# Tuning a minibinder against a polymer-forming cytoskeletal protein

The target is a polymer-forming cytoskeletal protein from Chitinophagaceae, possibly a single domain of it: MFFLKKSKSEPMLPAVQVVSGGFYFGIIRTISPIRIEGDFKGIIFCNNKVIIDRKATVSGDILCHEIVVGGLIDGNVICKNKCMLNEEATVNGVVRTALFENEPNSSVSGPVYVNKENTNINIDEYYELFNKKENLEKIKNEYFSLPQKLILIN

The starting design is a 92-residue minibinder: DIEVIDIDPDGREIHIVINFTVKNEAQRQARLARIRRAIDALERLVADPDNTESERNELELAIDFLEQIEEDVRSNRKALGIFIFDRPRRRD

Computed backbone of the complex, before any changes:
């Protein structure tokens, strides 16, 4: 028996969990930790830690404080503090972070920008630019649909 | 099957997690009715004149998201989506 959260002052925020069993589309903006176990198409604005499980795929961009990538990201990662790629993890895009670590056979197809000034990134400001009225139709068209392959199954 | 639709009364926390398939017409109508009630709630929130532009845009995105889910349900496609907004609020 352990009492990890007998700790003091930790918020009782539920973790956001995207489970396996399909392809989810959408938008996640949260202050809670995120764990992606399935497939997600969209954009993530997280003022906390993101974990991408080994068999998970994210198609889109992730902005977060910390990230551990076990699977595949087809998009860009902006990670204020630490970006960790586990064994065989892949990012097909740009990584921007203050600290970058990776394990064997992991890869990033775009540039990796490592700079301690990235801790100054304000994720909420990125969200406000994204969430402008002139962008709403583009967001709907880009993020609120399943891949064309799944749409044609009928 | 997962169907979480939690919209707090002032719209600052929106948690929508959808992962279900419709197996018959009665189930389809039940799912559509729940989705329509959620859209109606969001439409009332977006009408609040005290909303900032950002708050209104978030609520409009949530409505657009649910309208896409509604279309998928009507078209007998799998309903699969996540729309989560939450953020800390300042105390007044």
């Amino acid at each position: 028996m352990f009492f990890l959260k007998k700790s003091k002052s930790e918020p009782m925020l539920p973790a956001v969990q995207v489970v396996s069993g399909g392809f989810y589309f959408g938008i996640i903006r949260t202050i809670s930790p995120i764990r992606i176990e399935g497939d997600f198409k969209g954009i993530i604005f997280c003022n906390n830690k993101v974990i991408i499980d080994r068999k998970a795929t994210v198609s889109g961009d992730i902005l977060c404080h910390e990230i551990v990538v076990g699977g595949l990201i087809d998009g860009n990662v902006i990670c204020k503090n630490k970006c960790m790629l586990n064994e065989e993890a892949t990012v097909n895009g740009v990584v921007r972070t203050a600290l970058f670590e990776n394990e064997p056979n992991s890869s990033v197809s775009g540039p990796v920008y490592v700079n301690k000034e990235n801790t100054n990134i304000n994720i909420d400001e990125y969200y406000e630019l994204f969430n402008k009225k002139e962008n709403l139709e583009k967001i709907k068209n880009e993020y609120f649909s399943l891949p064309q392959k799944l749409i044609l199954i009928n | 099957d997962i169907e979480v639709i939690d919209i707090d009364p002032d719209g600052r926390e929106i948690h929508i997690v959808i992962n279900f398939t419709v197996k018959n017409e009665a189930q389809r109508q039940a799912r559509l009715a729940r989705i329509r009630r959620a859209i109606d709630a969001l439409e009332r929130l977006v009408a609040d004149p005290d909303n900032t532009e950002s708050e209104r845009n978030e609520l409009e995105l949530a409505i657009d998201f649910l309208e896409q889910i509604e279309e998928d349900v009507r078209s007998n496609r799998k309903a699969l989506g996540i729309f989560i907004f939450d953020r800390p609020r300042r105390r007044d």

The site has two parts. The binder's third strand pairs with a target strand through backbone hydrogen bonds to Phe25, Ile27 and Arg29. The binder's second helix lies across target Phe25, the helical stretch from Tyr127 to Lys140, and Phe144 in a loop.

All structures and binding outcomes here are computed rather than measured. Each step makes a substitution in the binder and compares it with the current lead, initially the starting design.

## 1. Leu80→Phe

Binder Leu80, in the third strand, rests against target Phe23 and Leu146. What does Leu80→Phe do to affinity for the target?

It lowers predicted affinity sharply. The ring keeps Phe23 and trades Leu146 for Phe25, while binder Ser54 and Asn57 lose contacts with the target's helical stretch. A bulky ring here may shift the way the whole binder sits.

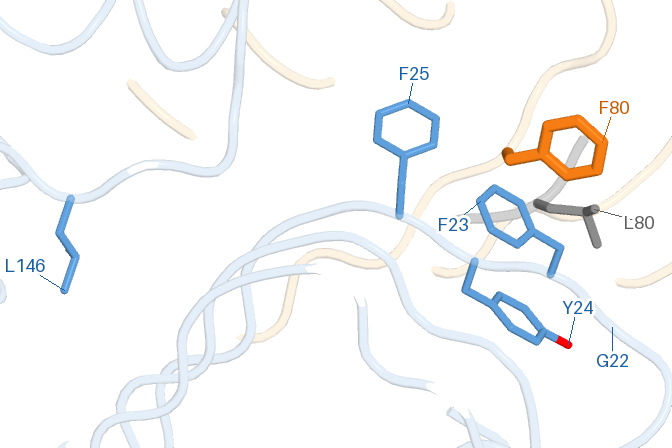
Leu80→Phe near target Phe23, Phe25 and Leu146, with the old side chain gray, the new one orange and target residues blue. Only one of the repeated predictions is pictured each time, with dashes for its possible hydrogen bonds; the description keeps to bonds found in a majority of the models.

## 2. Phe65→Leu

In the second helix, binder Phe65 touches target Phe25 and Phe144. How does Phe65→Leu affect complex formation?

Complex formation is predicted to be disfavoured. Leucine reaches Phe144 but not Phe25, and binder Gln68 and Ile69 lose their contacts with these rings. Although still hydrophobic, leucine probably lacks the reach and flat face needed to bridge both.

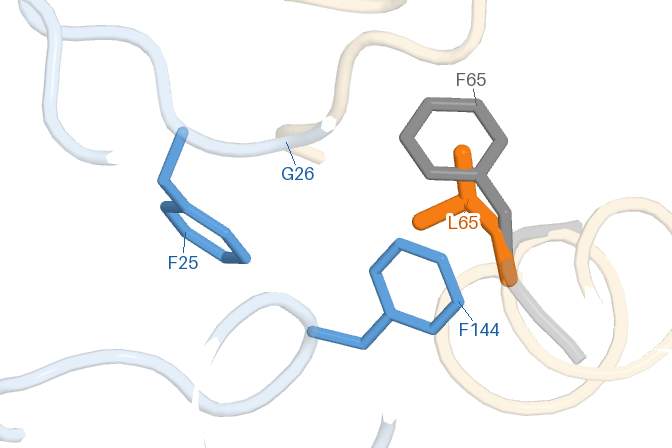
Phe65→Leu beside target Phe25 and Phe144.

## 3. Phe65→Gln

Binder Phe65 still spans target Phe25 and Phe144 in the current lead. Does Phe65→Gln improve or worsen binding?

It worsens predicted binding greatly. Glutamine only grazes Phe144, and binder Gln68 and Ile69 again lose their aromatic partners, despite a new salt bridge from binder Asp64 to target Lys140. A polar amide seems to suit this greasy patch even less than leucine does.

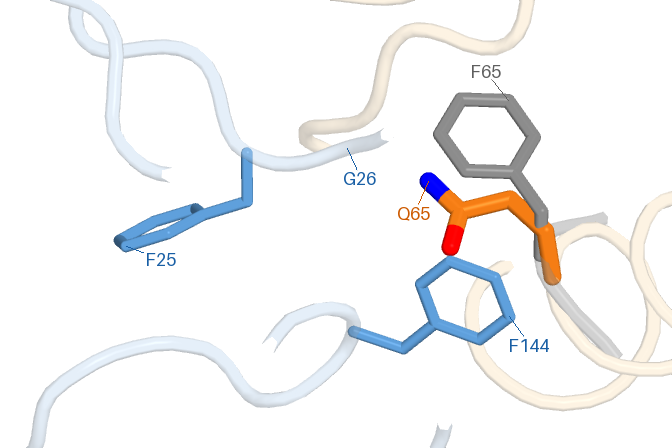
Phe65→Gln beside target Phe25 and Phe144.

## 4. Phe85→Tyr

Binder Phe85, in the third strand, lies against target Ile27, Arg29 and Tyr127. What does Phe85→Tyr do to affinity?

Predicted affinity falls. Tyrosine retains only Arg29, and binder Asn57 and Gln68 lose contacts too. In this design, making room for the hydroxyl may nudge the ring away from its other partners.

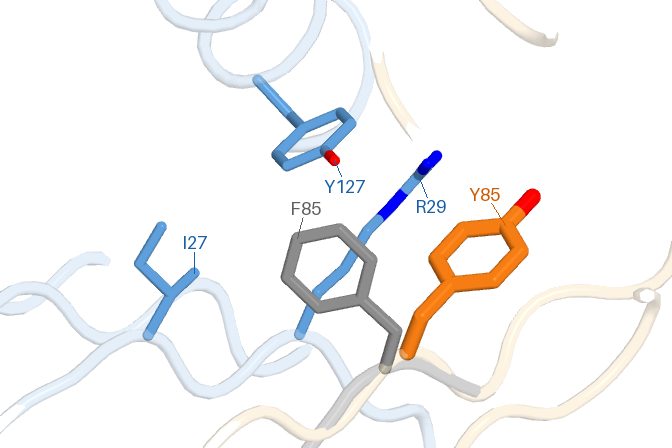
Phe85→Tyr among target Ile27, Arg29 and Tyr127.

## 5. Asp64→Ala

Binder Asp64, in the second helix, sits against target Lys140 and Phe144. What happens to complex formation with Asp64→Ala?

Complex formation is predicted to be favoured, and this design becomes the current lead. Alanine keeps both contacts, while binder Asn57 trades a contact with target Leu136 for one with Asn131. The aspartate makes no salt bridge to Lys140 in the starting design, so little is given up. A small, helix-friendly side chain probably sits more comfortably beside Phe144 than a charge does.

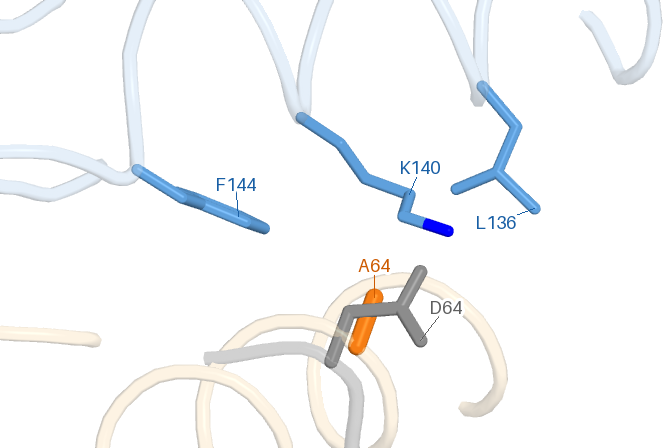
Asp64→Ala near target Leu136, Lys140 and Phe144.

## 6. Gly81→Val

Binder Gly81, in the third strand, only brushes target Tyr24 and Phe25. Is binding better or worse with Gly81→Val?

Predicted binding is much worse. Valine makes only glancing contact with Phe25, and binder Phe65, Gln68 and Ile69 all lose that ring. Valine usually suits strands, but here the absence of a side chain probably leaves room for Phe25 to meet the helix.

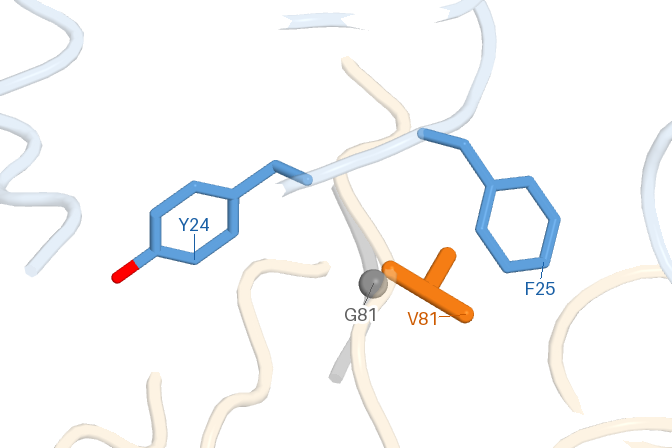
Gly81→Val beside target Tyr24 and Phe25.

## 7. Arg77→Leu

Binder Arg77, in the loop before the third strand, has no lasting contact with the target. What does Arg77→Leu do to affinity?

It lowers predicted affinity. Leucine finds no steady partner either. Binder Asn19 loses its hydrogen bond to target Tyr24, and target Phe25 leaves binder Phe65 and Gln68 for Leu80. The effect seems indirect, perhaps through the shape of the loop.

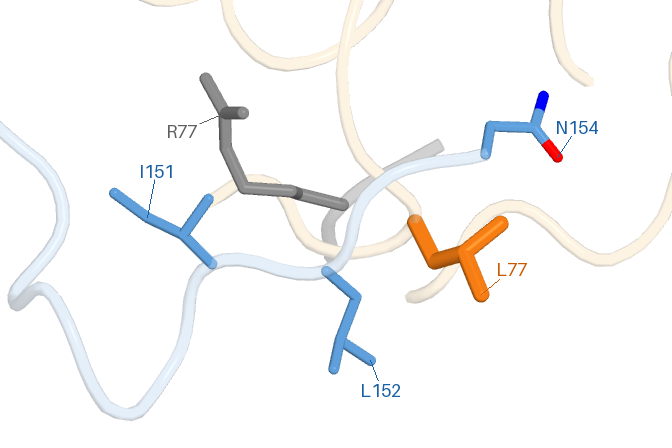
Arg77→Leu with target Ile151, Leu152 and Asn154.

## 8. Lys78→His

Binder Lys78, in the same loop, also lacks a steady target partner. How does complex formation respond to Lys78→His?

It is predicted to be disfavoured. Histidine gains no lasting contact, and target Phe25 again meets binder Leu80 while losing Phe65, Gln68 and Ile69. A new hydrogen bond from binder Glu58 to target Tyr127 apparently cannot compensate. The contacts do not reveal how the loop causes this shift.

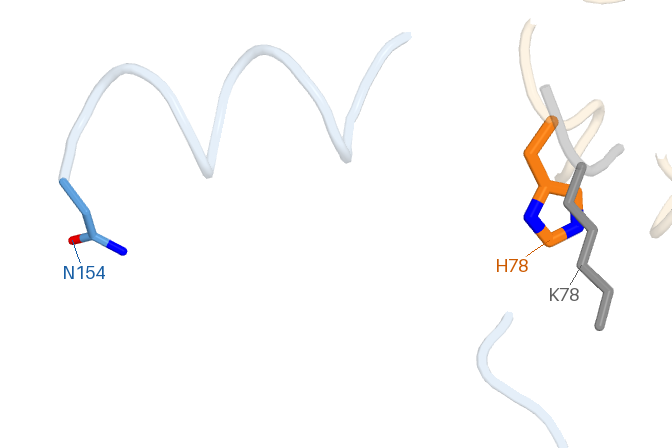
Lys78→His with target Asn154.

## 9. Asn19→Pro

Binder Asn19, in the second strand, touches target Tyr24 and hydrogen-bonds to it. Does Asn19→Pro help or hurt binding?

It hurts predicted binding. Proline loses Tyr24, and binder Leu80 and Ile82 lose target Phe23 and Val18, respectively. Proline cannot replace the side-chain hydrogen bond, and its constrained backbone may also distort the strand.

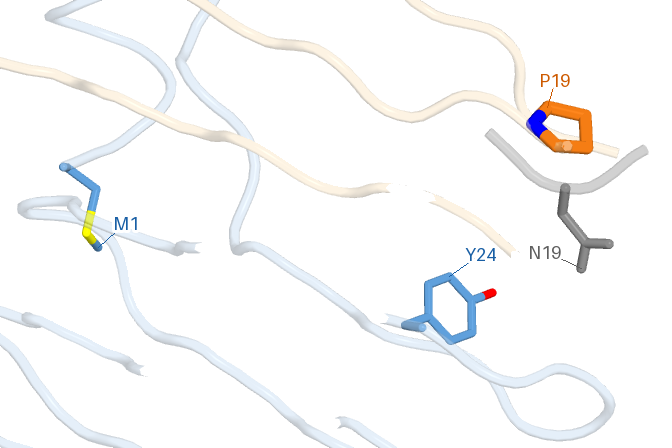
Asn19→Pro near target Met1 and Tyr24.

## 10. Leu61→Met

Binder Leu61, in the second helix, nestles against target Leu136 and Ile139. What does Leu61→Met do to affinity?

Nothing meaningful is predicted, so the current lead stays. Methionine keeps both partners and adds Asn131, while binder Glu58 gains hydrogen bonds to target Tyr127 and Asn131. A flexible hydrophobic chain of similar size seems to do leucine's job, with no evident benefit from the extra contacts.

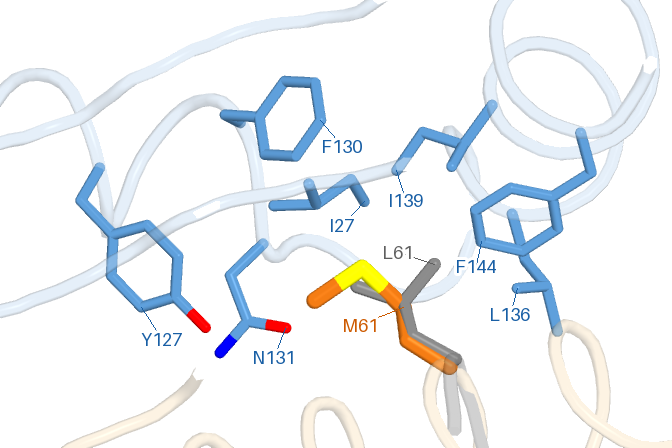
Leu61→Met near target Asn131, Leu136 and Ile139.

## 11. Phe85→Tyr with Ala64 present

In the current lead, binder Phe85 touches target Arg29 and Tyr127. What effect does Phe85→Tyr now have on complex formation?

It is predicted to leave complex formation essentially unaffected, and is not kept. Tyrosine holds both partners and adds a hydrogen bond to Arg29, while binder Ser54 loses a backbone hydrogen bond to target Asn131. Unlike in step 4, the ring has no Ile27 contact to lose, which may explain the milder result.

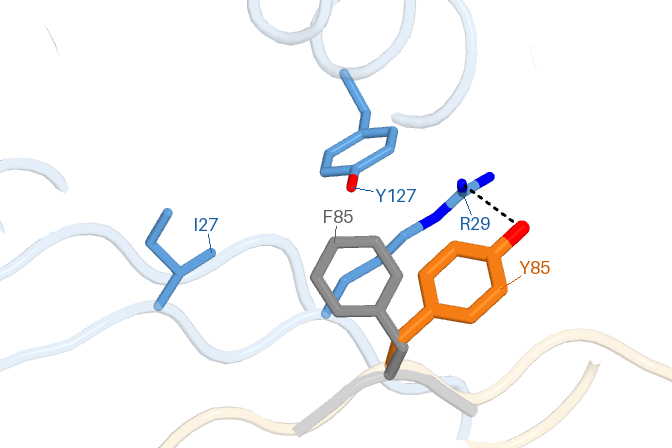
Phe85→Tyr in the Ala64 design, among target Ile27, Arg29 and Tyr127.

## 12. Leu61→Phe

Binder Leu61 remains against target Leu136 and Ile139. Does Leu61→Phe improve or worsen binding?

It worsens predicted binding considerably. The ring keeps both partners and adds Asn131 and Lys132, and binder Glu60 gains a salt bridge to target Lys133. However, binder Asn57, Ala64 and Phe65 lose target Lys133, Lys140 and Phe25, respectively. The rigid ring probably wedges the helix out of position.

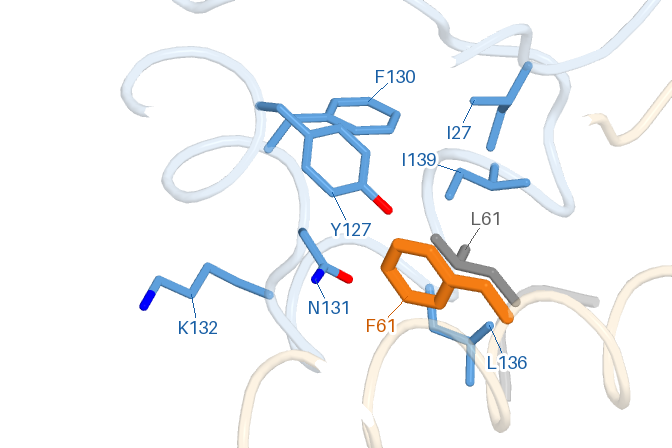
Leu61→Phe near target Asn131, Lys132, Leu136 and Ile139.

## 13. Leu80→Asp

In the current lead, binder Leu80 touches only target Phe23. What does Leu80→Asp do to affinity?

Predicted affinity holds steady, and leucine is retained. Aspartate gives up Phe23, leans on Tyr24 and forms a backbone hydrogen bond with Phe25. These gains may offset the loss, suggesting that the position need not be hydrophobic.

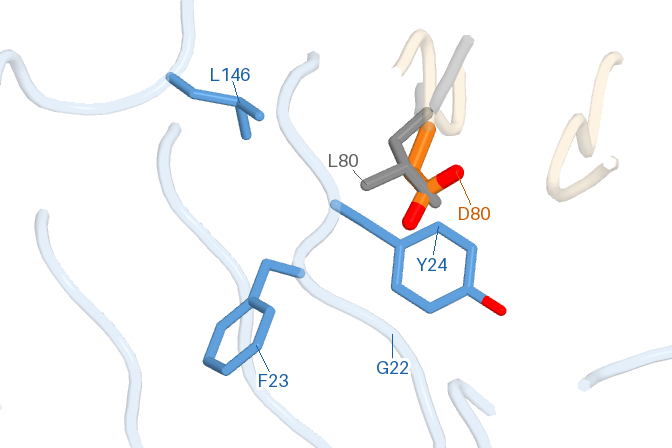
Leu80→Asp near target Phe23 and Tyr24.

## 14. Ala64→Phe

Binder Ala64 sits against target Lys140 and Phe144. How does Ala64→Phe affect complex formation?

Complex formation is predicted to be strongly disfavoured. The ring touches the same partners, but binder Phe65 and Gln68 lose target Phe25, which meets Leu80 instead. Alanine's advantage over both aspartate and phenylalanine suggests that smallness matters here, and that hydrophobicity alone is not enough.

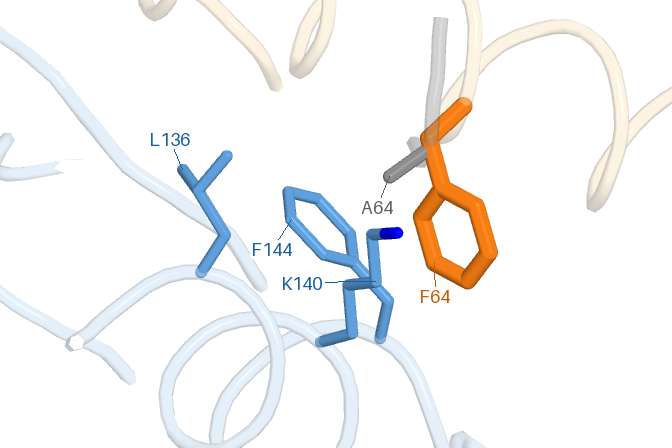
Ala64→Phe near target Lys140 and Phe144.

## 15. Leu80→Gln

Binder Leu80 still rests against target Phe23. Is binding better or worse with Leu80→Gln?

Predicted binding is better, and this design becomes the current lead, keeping Ala64. Glutamine preserves the Phe23 contact and adds a hydrogen bond to that residue's backbone. It probably gains by doing both: leucine and phenylalanine side chains cannot form that bond, and the shorter aspartate loses Phe23.

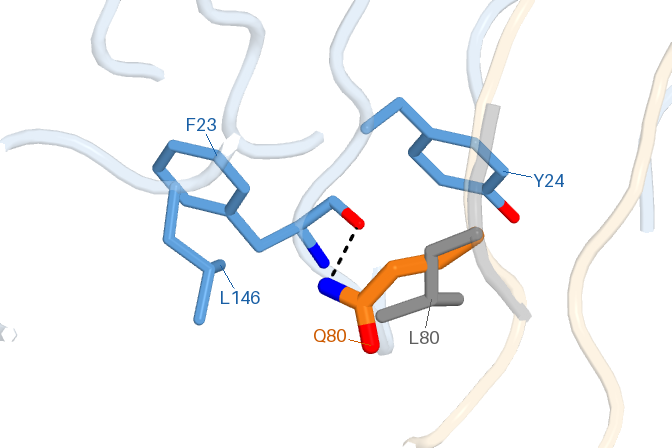
Leu80→Gln near target Phe23 and Tyr24.

## 16. Asp6→Tyr

Binder Asp6, in the first strand, makes no persistent target contact. What does Asp6→Tyr do to affinity?

Predicted affinity is about the same, and the current lead stays. Tyrosine also finds no steady partner, so the position probably lies outside the working interface.

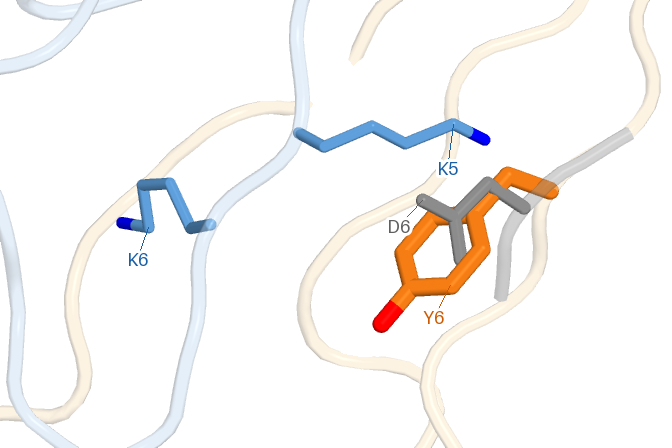
Asp6→Tyr with target Lys5 and Lys6.

## 17. Val17→Ile

Binder Val17, in the second strand, touches target Phe2. What happens to complex formation with Val17→Ile?

It is predicted to be largely unaffected, so valine stays. Isoleucine loses Phe2 and only skims Tyr24, suggesting that this peripheral contact contributes little.

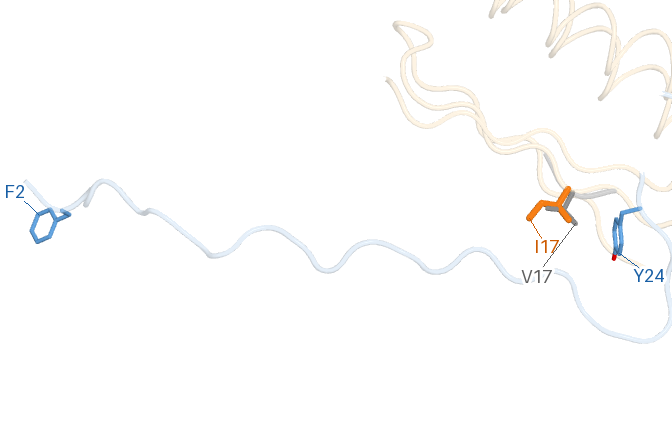
Val17→Ile near target Phe2 and Tyr24.

## 18. Leu61→Trp

Binder Leu61 lies against target Leu136 and Ile139. Does Leu61→Trp help or hurt binding?

It hurts predicted binding badly. Tryptophan keeps both partners and adds Ile27 and Phe130, so the contacts alone do not explain the drop. Since phenylalanine also fares poorly and methionine is tolerated, the space probably cannot take a large, rigid ring comfortably.

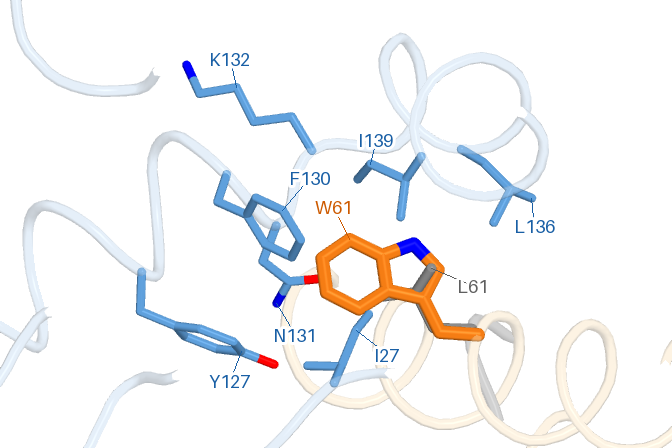
Leu61→Trp near target Ile27, Phe130, Leu136 and Ile139.

## The final design

The best design overall carries Asp64→Ala/Leu80→Gln: DIEVIDIDPDGREIHIVINFTVKNEAQRQARLARIRRAIDALERLVADPDNTESERNELELAIAFLEQIEEDVRSNRKAQGIFIFDRPRRRD

Its predicted binding is far better than that of the starting design, and its interface is modelled with confidence.

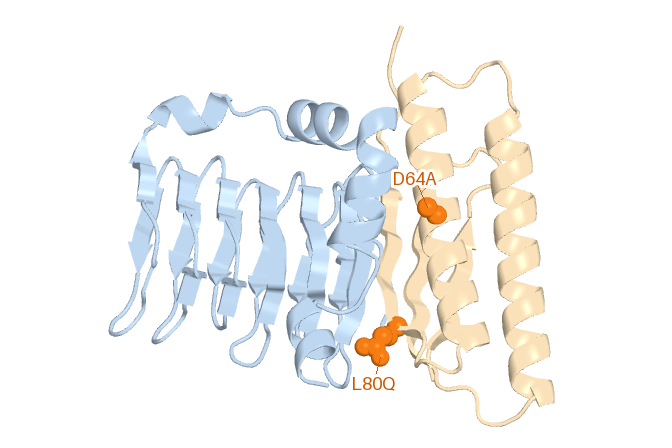
The whole final complex, with the target pale blue, the binder pale orange and the side chains that differ from the start as orange spheres.

## What this target wants from a binder

The predictions favour a strand paired with target Phe25, Ile27 and Arg29, alongside a helix covering Phe25, Leu136, Ile139 and Phe144. Binder residues 82 to 86 supply the pairing, and Ser54 and Asn57 hydrogen-bond to the target's helical stretch, although among these only position 85 is varied.

In the binder's helix, the predictions favour phenylalanine at 65 to bridge the target's rings, a small alanine at 64, and leucine or methionine at 61. In its strands, they favour glutamine at 80 to engage target Phe23 and its backbone, glycine at 81, and asparagine at 19 to meet target Tyr24. Phenylalanine is the safer choice at 85, where tyrosine is neutral at best.

They disfavour aromatic rings at binder positions 61, 64 and 80, leucine or glutamine at 65, valine at 81 and proline at 19. Loop residues Arg77 and Lys78 are best retained despite lacking steady contacts. Every substitution that separates target Phe25 from binder Phe65 lowers predicted binding, even when new contacts appear elsewhere.